The binder covers a largely hydrophobic surface of an ATPase from Gammaproteobacteria, where strand residues lie alongside helices and loops rich in leucine, valine and phenylalanine. The binder is an 85-residue miniprotein with three helices. All structures and effects on binding described here are inferred by computation, not observed in experiments.

Target sequence: MRLIFMGSNTLAEGFALLGFETFPNATLETVENVLSELLKKQSKALVFLEDSLTTGSAFLQARSEATGIIITEIPALNKPDSYKPSVEELVEKVLGSAVL

Starting binder sequence: DNILREILEELKKEYEEVIEEDGKVSKEKKKELIEKIEMLIAGIADAVVYVVYNVDDDIKIKKLEEIKELLKETVELLEEVYDAN

Backbone model:
């Protein structure tokens, strides 16, 4: 499975340390090209996209079809507070409230 | 993050409990597990973002390497669940 990050240069540096294939300062054209390649090759991939990049025909196809492509959206850089509640929701779904 | 690791270990346990004797997982159970694993992956991504912006450069790389191990194990579980019939 390919690990791909497309977004800002700062986050790309962090994800590169995790072993991700990164596309720093990615544009919508970058995303369309990469996702189209993955769809053509029927590649399995985990793709991290910043919110501003979540558009285009290849993106919609990857999201809507039974593909091996998993897209994780990352909130915009200047709004760090917007990301914080998802872990608590996941804990409740998986571990239950009593574990906390 | 310890809580993310606890979630991963519980999802591994859930997968082992829902896999049937013939090595198959029901379509509904498979979908449920994949959704939970995807939520865990989103939580790991959030942890990376937090470290990149909030942790001093001196220890940032070490923290990211710890998250790398967690992510690697999570991706391995995801691939296993996807391949289950």
């Amino acid at each position: 499975m390919r690990l791909i990050f497309m977004g800002s240069n700062t986050l790309a540096e962090g994800f590169a340390l995790l072993g991700f294939e990164t596309f720093p300062n990615a544009t919508l054209e970058t995303v369309e090209n990469v996702l189209s390649e993955l769809l053509k090759k029927q590649s399995k991939a985990l793709v991290f996209l910043e919110d501003s990049l979540t558009t285009g025909s290849a993106f919609l196809q990857a999201r809507s079809e039974a593909t091996g492509i998993i897209i994780t959206e990352i909130p915009a850089l200047n709004k760090p507070d917007s990301y914080k509640p998802s872990v608590e929701e996941l804990v409740e779904k998986v571990l239950g409230s009593a574990v906390l | 993050d310890n809580i993310l690791r606890e979630i991963l270990e519980e999802l591994k346990k859930e997968y082992e409990e829902v896999i049937e004797e013939d090595g198959k997982v029901s379509k509904e159970k498979k979908k449920e597990l994949i959704e939970k694993i995807e939520m865990l992956i989103a939580g790991i991504a959030d942890a990376v973002v937090y470290v990149v912006y909030n942790v001093d450069d001196d220890i940032k790389i070490k923290k990211l390497e710890e998250i790398k191990e967690l992510l690697k194990e999570t991706v391995e579980l995801l691939e296993e669940v996807y391949d289950a019939n």

Each trial makes one or more replacements in the parent sequence, meaning the best binder so far, and is compared with it. Replaced residues always belong to the binder, and target residues are identified as such.

## Trial 1: Asn54Phe

Asn54, in helix 2, has no steady contact with the target. What does an aromatic ring do here?

Prediction: Binding is expected to stay about the same, so the parent sequence is kept. Phe54 reaches target Pro80, but this contact apparently adds little.

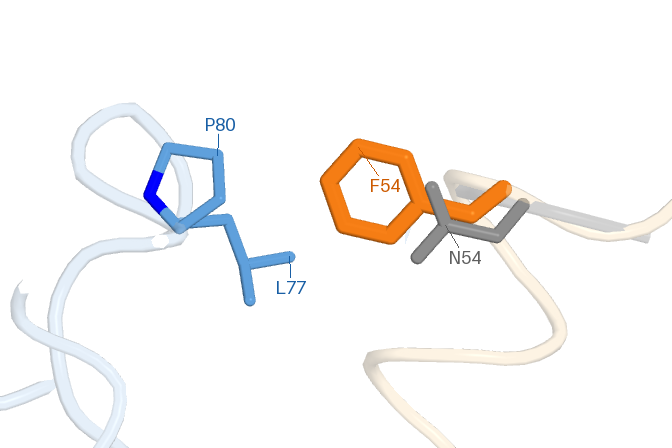
Asn54Phe near target Leu77 and Pro80, with the old side chain gray, the new one orange and target residues blue. The close-ups each come from a single predicted structure, whose polar contacts are dashed; the text counts only contacts that most of the models share.

## Trial 2: Val48Ala + Val52Ile + Glu65Met

In helix 2, Val48 touches target Phe15 and Leu18, and Val52 touches target Thr10 and Leu11. Glu65, in helix 3, has no steady partner. How does this combination fare?

Prediction: The set is predicted to strengthen binding and becomes the parent sequence. Ala48 keeps target Phe15, Ile52 adds target Gly14 and Phe15, and Met65 meets target Leu17. Binder Val49 also gains target Phe15. Fuller nonpolar coverage of this target helix may explain the gain, though no single replacement can be credited.

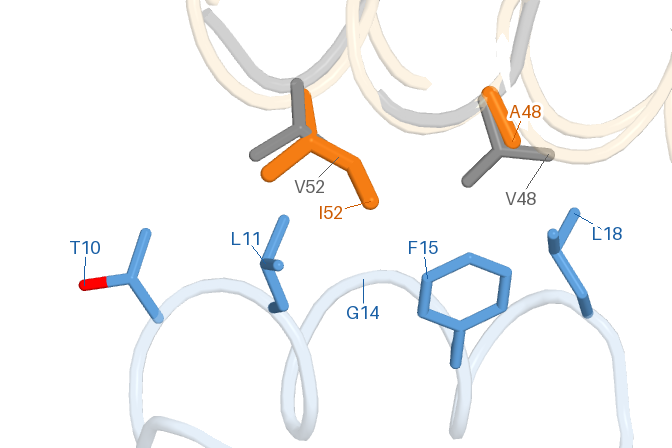
Val52Ile and Val48Ala with target Thr10, Leu11, Gly14, Phe15 and Leu18.

## Trial 3: Glu38Ile + Ile52Thr

Glu38, in helix 2, rests against target Ile70, while Ile52 spans target Thr10, Leu11, Gly14 and Phe15. What if one becomes nonpolar and the other polar?

Prediction: Predicted binding is greatly reduced, and the pair is dropped. Ile38 adds target Thr72, but the binder shifts and Thr52 only grazes target Gly14 and Leu17. A small polar side chain probably suits this hydrophobic patch poorly, although Ile38 may contribute.

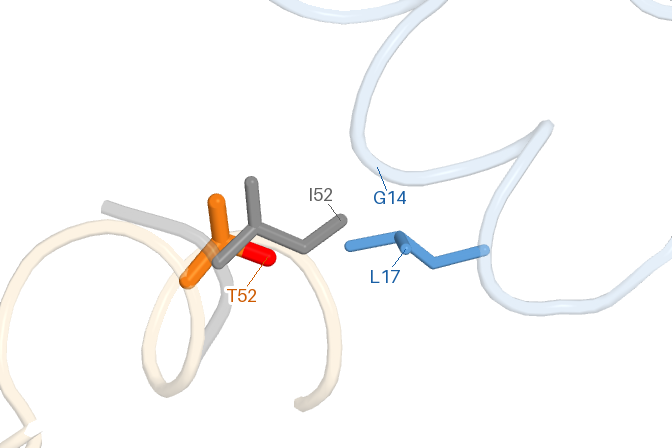
Ile52Thr near target Gly14 and Leu17, with the old binder laid onto the new pose.

## Trial 4: Ile41Trp + Tyr82Phe

Ile41, in helix 2, lies on target strand residues Leu46 and Phe48. Tyr82, in helix 3, touches target Met1 and Ile70. What follows from enlarging the first and removing the second's hydroxyl?

Prediction: The pair is predicted to weaken binding and is set aside. Both positions keep their partners, while binder Ala48 loses target Phe15. Tryptophan may be too bulky against the strands, but its effect is not isolated.

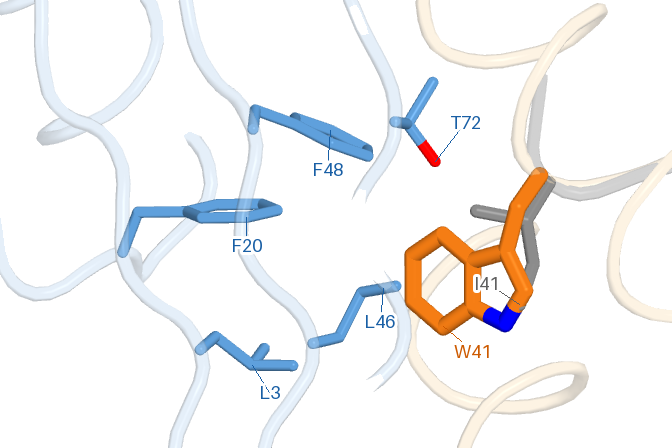
Ile41Trp among target Leu3, Phe20, Leu46, Phe48 and Thr72.

## Trial 5: Leu40Ala + Ala45Leu + Met65Gln

Leu40 and Ala45, in helix 2, touch target Leu90 and Phe48 respectively, and Met65 touches target Leu17. How does redistributing their nonpolar bulk affect the design?

Prediction: Predicted binding is reduced, so the parent sequence stays. Leu45 adds target Phe20 and Leu46, but Ala40 only brushes target Leu90 and Gln65 has no steady partner. Either lost contact or crowding at position 45 could be responsible.

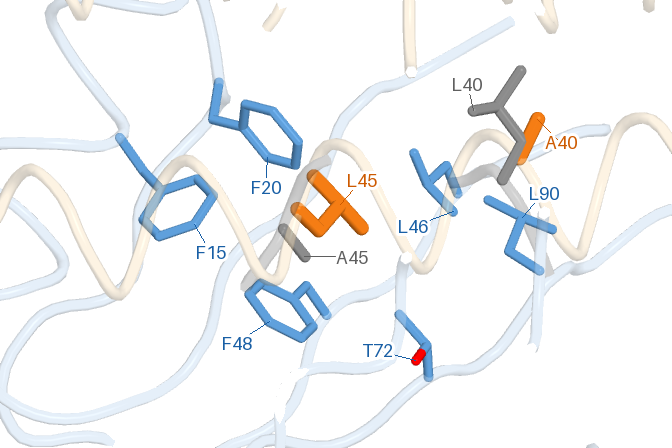
Ala45Leu and Leu40Ala with target Phe15, Phe20, Leu46, Phe48, Thr72 and Leu90.

## Trial 6: Leu40Ala + Leu71Val

Leu40 meets target Leu90, and Leu71, in helix 3, meets target Phe20. What happens when both are shortened?

Prediction: This is predicted to weaken binding and is not kept. Val71 still reaches target Phe20, Ala40 scarcely reaches target Leu90, and binder Ile7 trades target Val94 for Val91. Smaller side chains may leave the interface or the binder's own core less well filled.

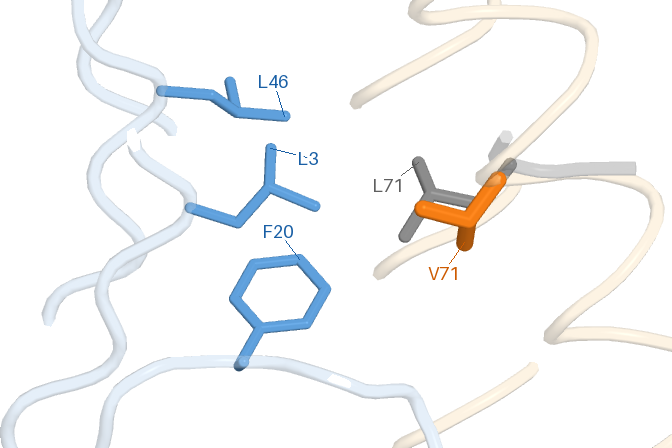
Leu71Val beside target Leu3, Phe20 and Leu46.

## Trial 7: Leu11Trp + Val49Arg

Binder Leu11, in helix 1, touches target Val94. Val49 sits against target Leu11, Phe15 and Ile74. How do a large ring and a positive charge fare here?

Prediction: Predicted binding is reduced, and neither is retained. Arg49 forms hydrogen bonds to the backbone of target Pro75 and Leu77 but loses target Phe15. Trp11 keeps target Val94, which binder Glu10 and Lys36 lose. The new bonds may not repay the disturbed packing and the cost of putting a charge among nonpolar groups.

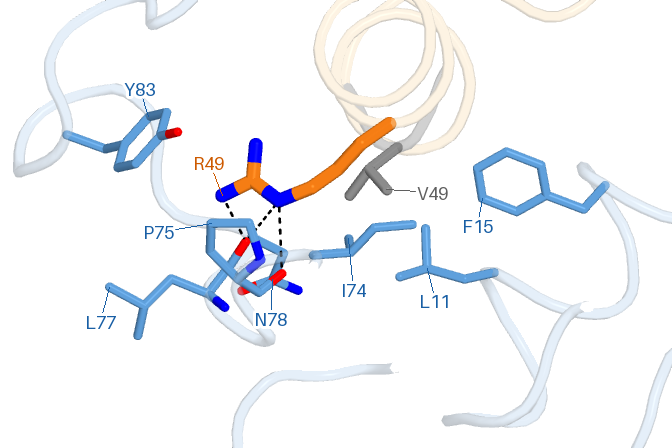
Val49Arg with target Leu11, Phe15, Ile74, Pro75 and Leu77.

## Trial 8: Glu6Pro

Glu6, in helix 1, makes only marginal contact with target Leu95. Does proline make a difference here?

Prediction: Proline is predicted to weaken binding and is discarded. Pro6 has no steady target contact. Lacking a backbone amide hydrogen, it probably disturbs the helix that presents binder Ile3 and Ile7 to the target.

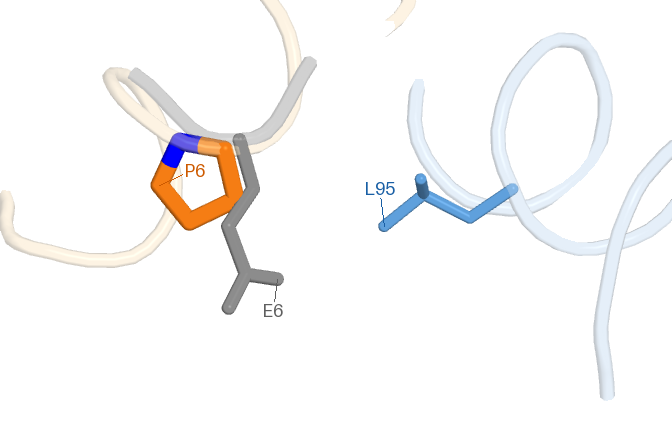
Glu6Pro near target Leu95.

## Trial 9: Glu6Ala + Ala45Val + Leu78Ile

Glu6 grazes target Leu95, Ala45 touches target Phe48, and Leu78, in helix 3, touches target Met1 and Ile70. What do an alanine and two beta-branched residues do?

Prediction: Predicted binding is sharply reduced, leaving the parent sequence in place. Ala6 still grazes target Leu95, Val45 adds target Thr72 and Ile74, and Ile78 loses target Met1. Binder Glu38, Ala48 and Met65 also lose contacts. Extra bulk at 45 may hold helix 2 away from the target, consistent with trial 5, though neither trial isolates it.

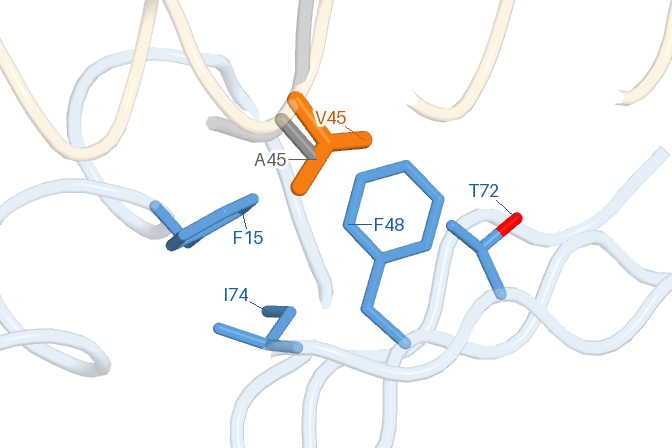
Ala45Val with target Phe15, Phe48, Thr72 and Ile74.

## Trial 10: Ala47Ser + Asn54Phe

Neither Ala47 nor Asn54, both in helix 2, steadily touches the target. What comes of replacing them together?

Prediction: Predicted binding is improved, and both enter the parent sequence. Neither new residue makes a steady contact, so the contacts do not explain the gain. Phe54 alone was neutral in an earlier parent sequence, and Ser47 is never tested alone.

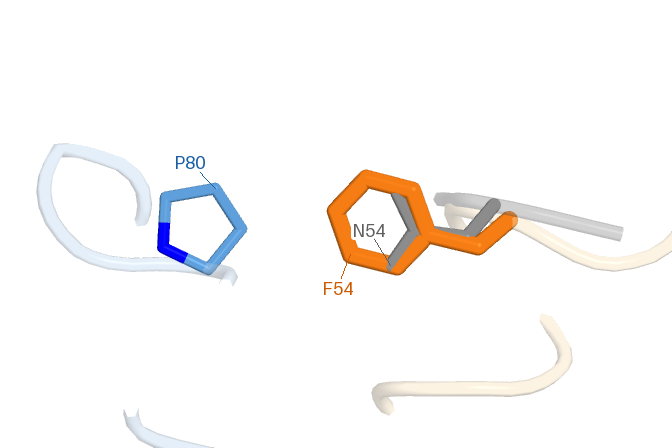
Asn54Phe shown with target Pro80.

## Trial 11: Tyr82Met

In the current parent sequence, Tyr82 leans on target Ile70. How does a flexible side chain compare with the ring?

Prediction: Methionine is predicted to strengthen binding and is carried forward. Met82 contacts target loop residues Met1 and Gly68. Binder Val75 gains target Leu3, while Leu78 loses target Ile70. A pliable nonpolar chain probably fits these loops better than a rigid ring.

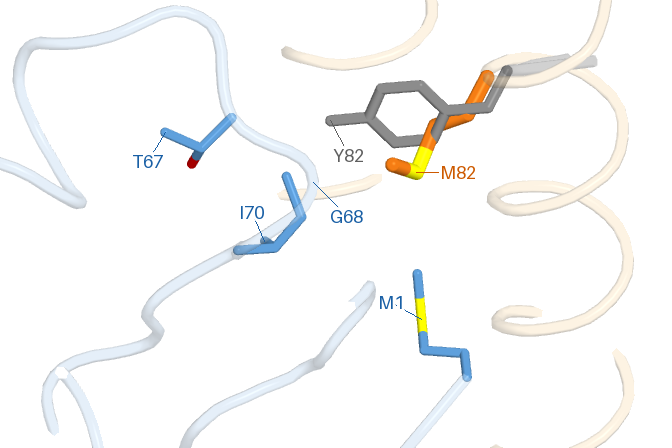
Tyr82Met with target Met1, Thr67, Gly68 and Ile70.

## Trial 12: Leu40Ala + Ile41Tyr

Leu40 now has no steady target contact, while Ile41 still lies on target Leu46 and Phe48. What happens when bulk moves from one to the other?

Prediction: The pair is predicted to weaken binding greatly and is dropped. Tyr41 keeps target Leu46 but loses Phe48, and Ala40 grazes target Leu90. As in trial 4, a ring may fit poorly at 41. However, every design with Ala40 also fares worse, so the cause remains uncertain.

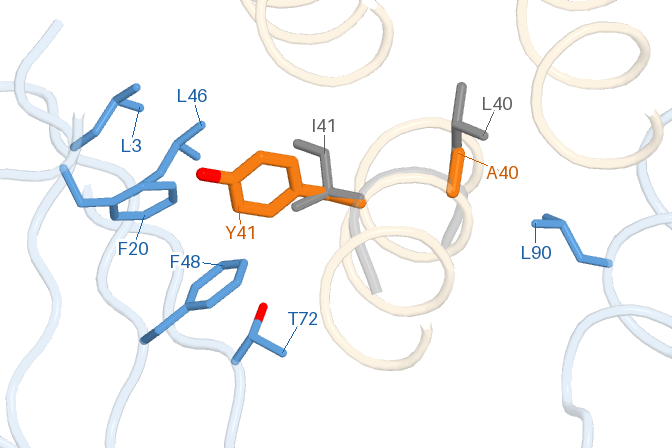
Ile41Tyr and Leu40Ala with target Leu3, Phe20, Leu46, Phe48, Thr72 and Leu90.

## Trial 13: Ala42Lys + Lys72Glu

Ala42, in helix 2, just brushes target Thr72, and Lys72, in helix 3, has no steady partner. What is the effect of adding one charge and reversing another?

Prediction: Predicted binding is essentially unchanged, and the parent sequence stands. Lys42 lies along target Thr72 and forms a hydrogen bond to the backbone of target Glu73. Glu72 makes no steady contact, and binder Ile67 loses target Leu18. The new bond may simply replace one with water.

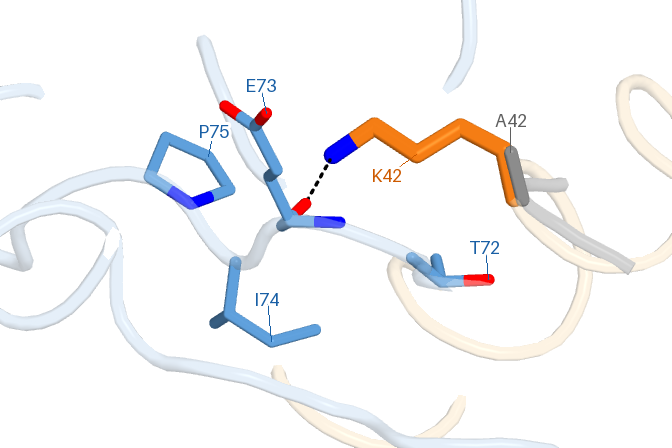
Ala42Lys beside target Thr72, Glu73, Ile74 and Pro75.

## Trial 14: Val49Leu

Val49 contacts target Leu11, Phe15 and Ile74. Does one more carbon matter?

Prediction: Little changes in predicted binding, so valine stays. Leu49 keeps all three partners and adds target Pro75, while binder Lys36 and Tyr53 lose target Val94 and Thr10 respectively. The site seems to accept either aliphatic residue.

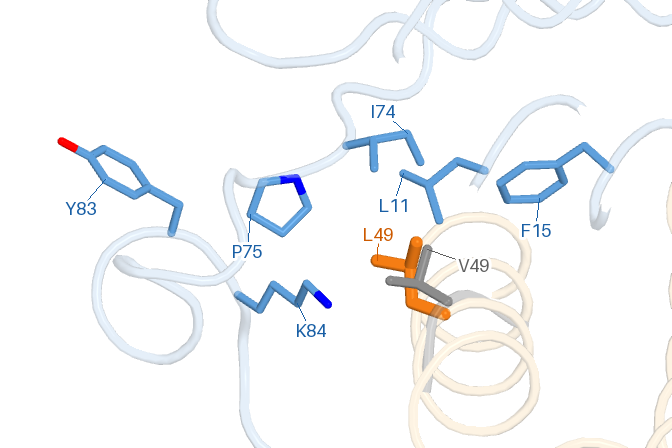
Val49Leu with target Leu11, Phe15, Ile74, Pro75, Tyr83 and Lys84.

## Trial 15: Ile34Val + Glu79Asp

Ile34, in helix 2, grazes target Ile70. Glu79, in helix 3, touches target Met1 and forms a hydrogen bond to its backbone. What if each loses a carbon?

Prediction: Predicted binding holds about level, and the pair is not adopted. Val34 still grazes target Ile70. Asp79 stays against target Met1 but exchanges the hydrogen bond for a salt bridge with target Lys44, plausibly an even trade.

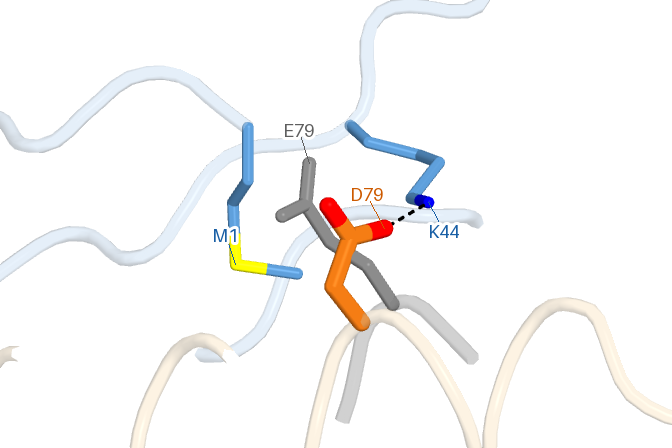
Glu79Asp with target Met1 and Lys44.

## Trial 16: Ile52Tyr

Ile52 covers target Thr10, Leu11, Gly14 and Phe15. How does a ring bearing a hydroxyl fare?

Prediction: Tyrosine is predicted to weaken binding, and isoleucine remains. Tyr52 keeps target Thr10 and Gly14 and forms a hydrogen bond with target Glu13, but loses target Leu11 and Phe15. The polar bond apparently cannot make up for the hydrophobic packing.

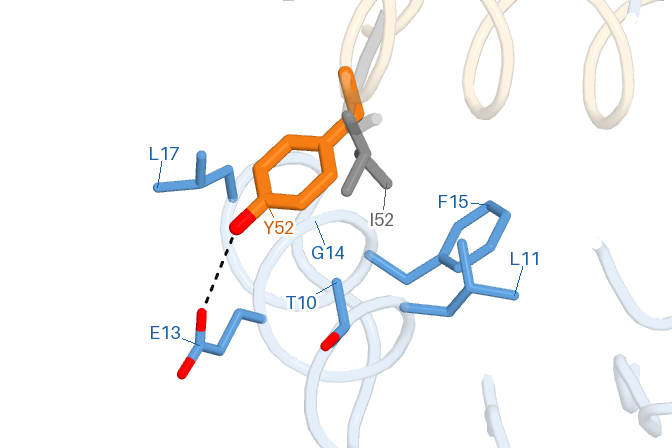
Ile52Tyr with target Thr10, Leu11, Glu13, Gly14, Phe15 and Leu17.

## Trial 17: Arg5Lys + Lys36Glu + Ile52Val

Arg5, in helix 1, has no steady partner. Lys36, in helix 2, touches target Val94, and Ile52 covers target Thr10, Leu11, Gly14 and Phe15. What does this set do?

Prediction: Predicted binding is about the same, so the parent sequence is retained. Lys5 has no steady partner either, Glu36 adds target Lys93, and Val52 keeps only target Thr10 and Leu11. Valine seems adequate at 52, although Glu36 could mask a loss.

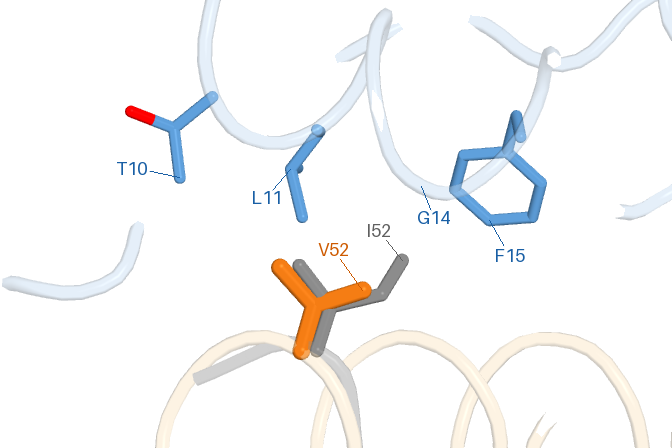
Ile52Val with target Thr10, Leu11, Gly14 and Phe15.

## Trial 18: Lys36Leu + Ile41Thr + Lys68His

Lys36 touches target Val94, Ile41 touches target Leu46 and Phe48, and Lys68, in helix 3, touches target Leu18. How does changing the chemistry of all three turn out?

Prediction: Predicted binding is reduced, and the set is dropped. Leu36 adds target Lys93. Thr41 forms a hydrogen bond with target Thr72, and His68 with the backbone of target Leu18. Thr41 loses target Phe48, however, which may outweigh these additions.

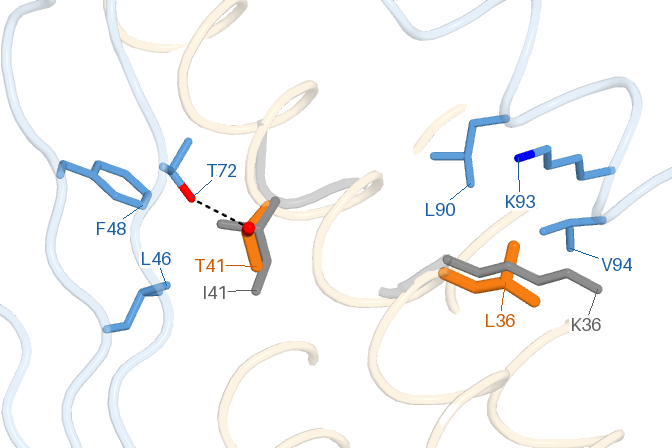
Ile41Thr and Lys36Leu with target Leu46, Phe48, Thr72, Leu90, Lys93 and Val94.

## Trial 19: Ala48Ile + Tyr53His + Lys68Met

Ala48 meets target Phe15, Tyr53 in helix 2 meets target Thr10, Leu11 and Leu77, and Lys68 meets target Leu18. What do two greasier residues and a smaller ring bring?

Prediction: The three are predicted to weaken binding and are not kept. Ile48 adds target Leu18 and Met68 adds target Phe20, but His53 loses target Thr10 and binder Ile67 loses target Leu18. Crowding near target Leu18 or the more polar ring could be the cause.

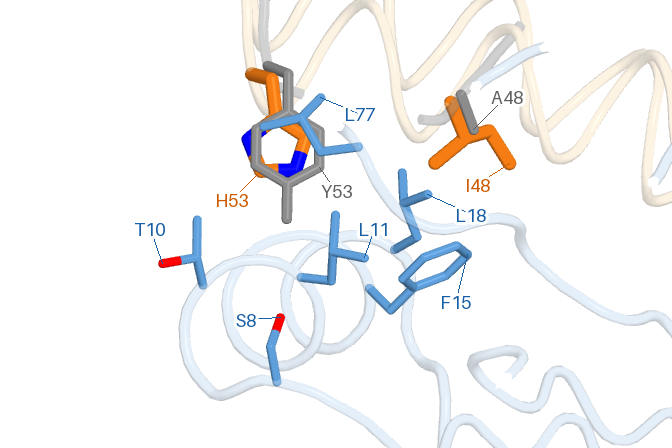
Tyr53His and Ala48Ile with target Ser8, Thr10, Leu11, Phe15, Leu18 and Leu77.

## What this target wants

The best design comes from trial 11 and carries Ala47Ser + Val48Ala + Val52Ile + Asn54Phe + Glu65Met + Tyr82Met. Its modelled interface is confident, and predicted binding is greatly improved over the start.

Final binder sequence: DNILREILEELKKEYEEVIEEDGKVSKEKKKELIEKIEMLIAGIADSAVYVIYFVDDDIKIKKLMEIKELLKETVELLEEVMDAN

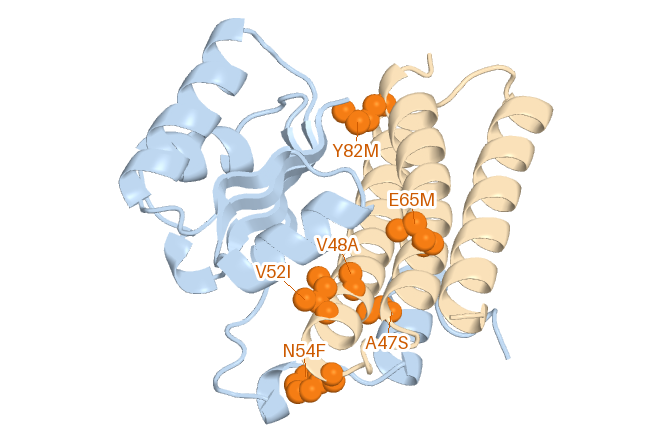
The final complex, with the target pale blue, the binder pale orange and side chains that differ from the start as orange spheres.

The predictions favor compact nonpolar side chains along binder helix 2. They support isoleucine at 41 against target Leu46 and Phe48, and alanine at 45 and 48 against target Phe48 and Phe15 respectively. Around target Leu11, they favor valine or leucine at 49, isoleucine or perhaps valine at 52, and tyrosine at 53. The evidence for 41, 45, 48 and 53 comes only from combined replacements.

On one flank, binder Ile3, Ile7, Leu11 and Met39 cover the target helix running through Val87, Leu90, Val91 and Val94. On the other, binder Leu64, Ile67 and Leu71 cover target Leu18 and Phe20. Flexible methionine is favored at 82, beside target Met1 and Gly68, and acidic residues at 79 and 83 supply polar links to target Met1 and Lys44.

The predictions argue against proline at 6 and tyrosine at 52. Less certainly, they disfavor rings at 41, threonine at 41 or 52, extra bulk at 45, arginine at 49 and alanine at 40. Above all, they favor preserving close hydrophobic packing over trading it for new hydrogen bonds.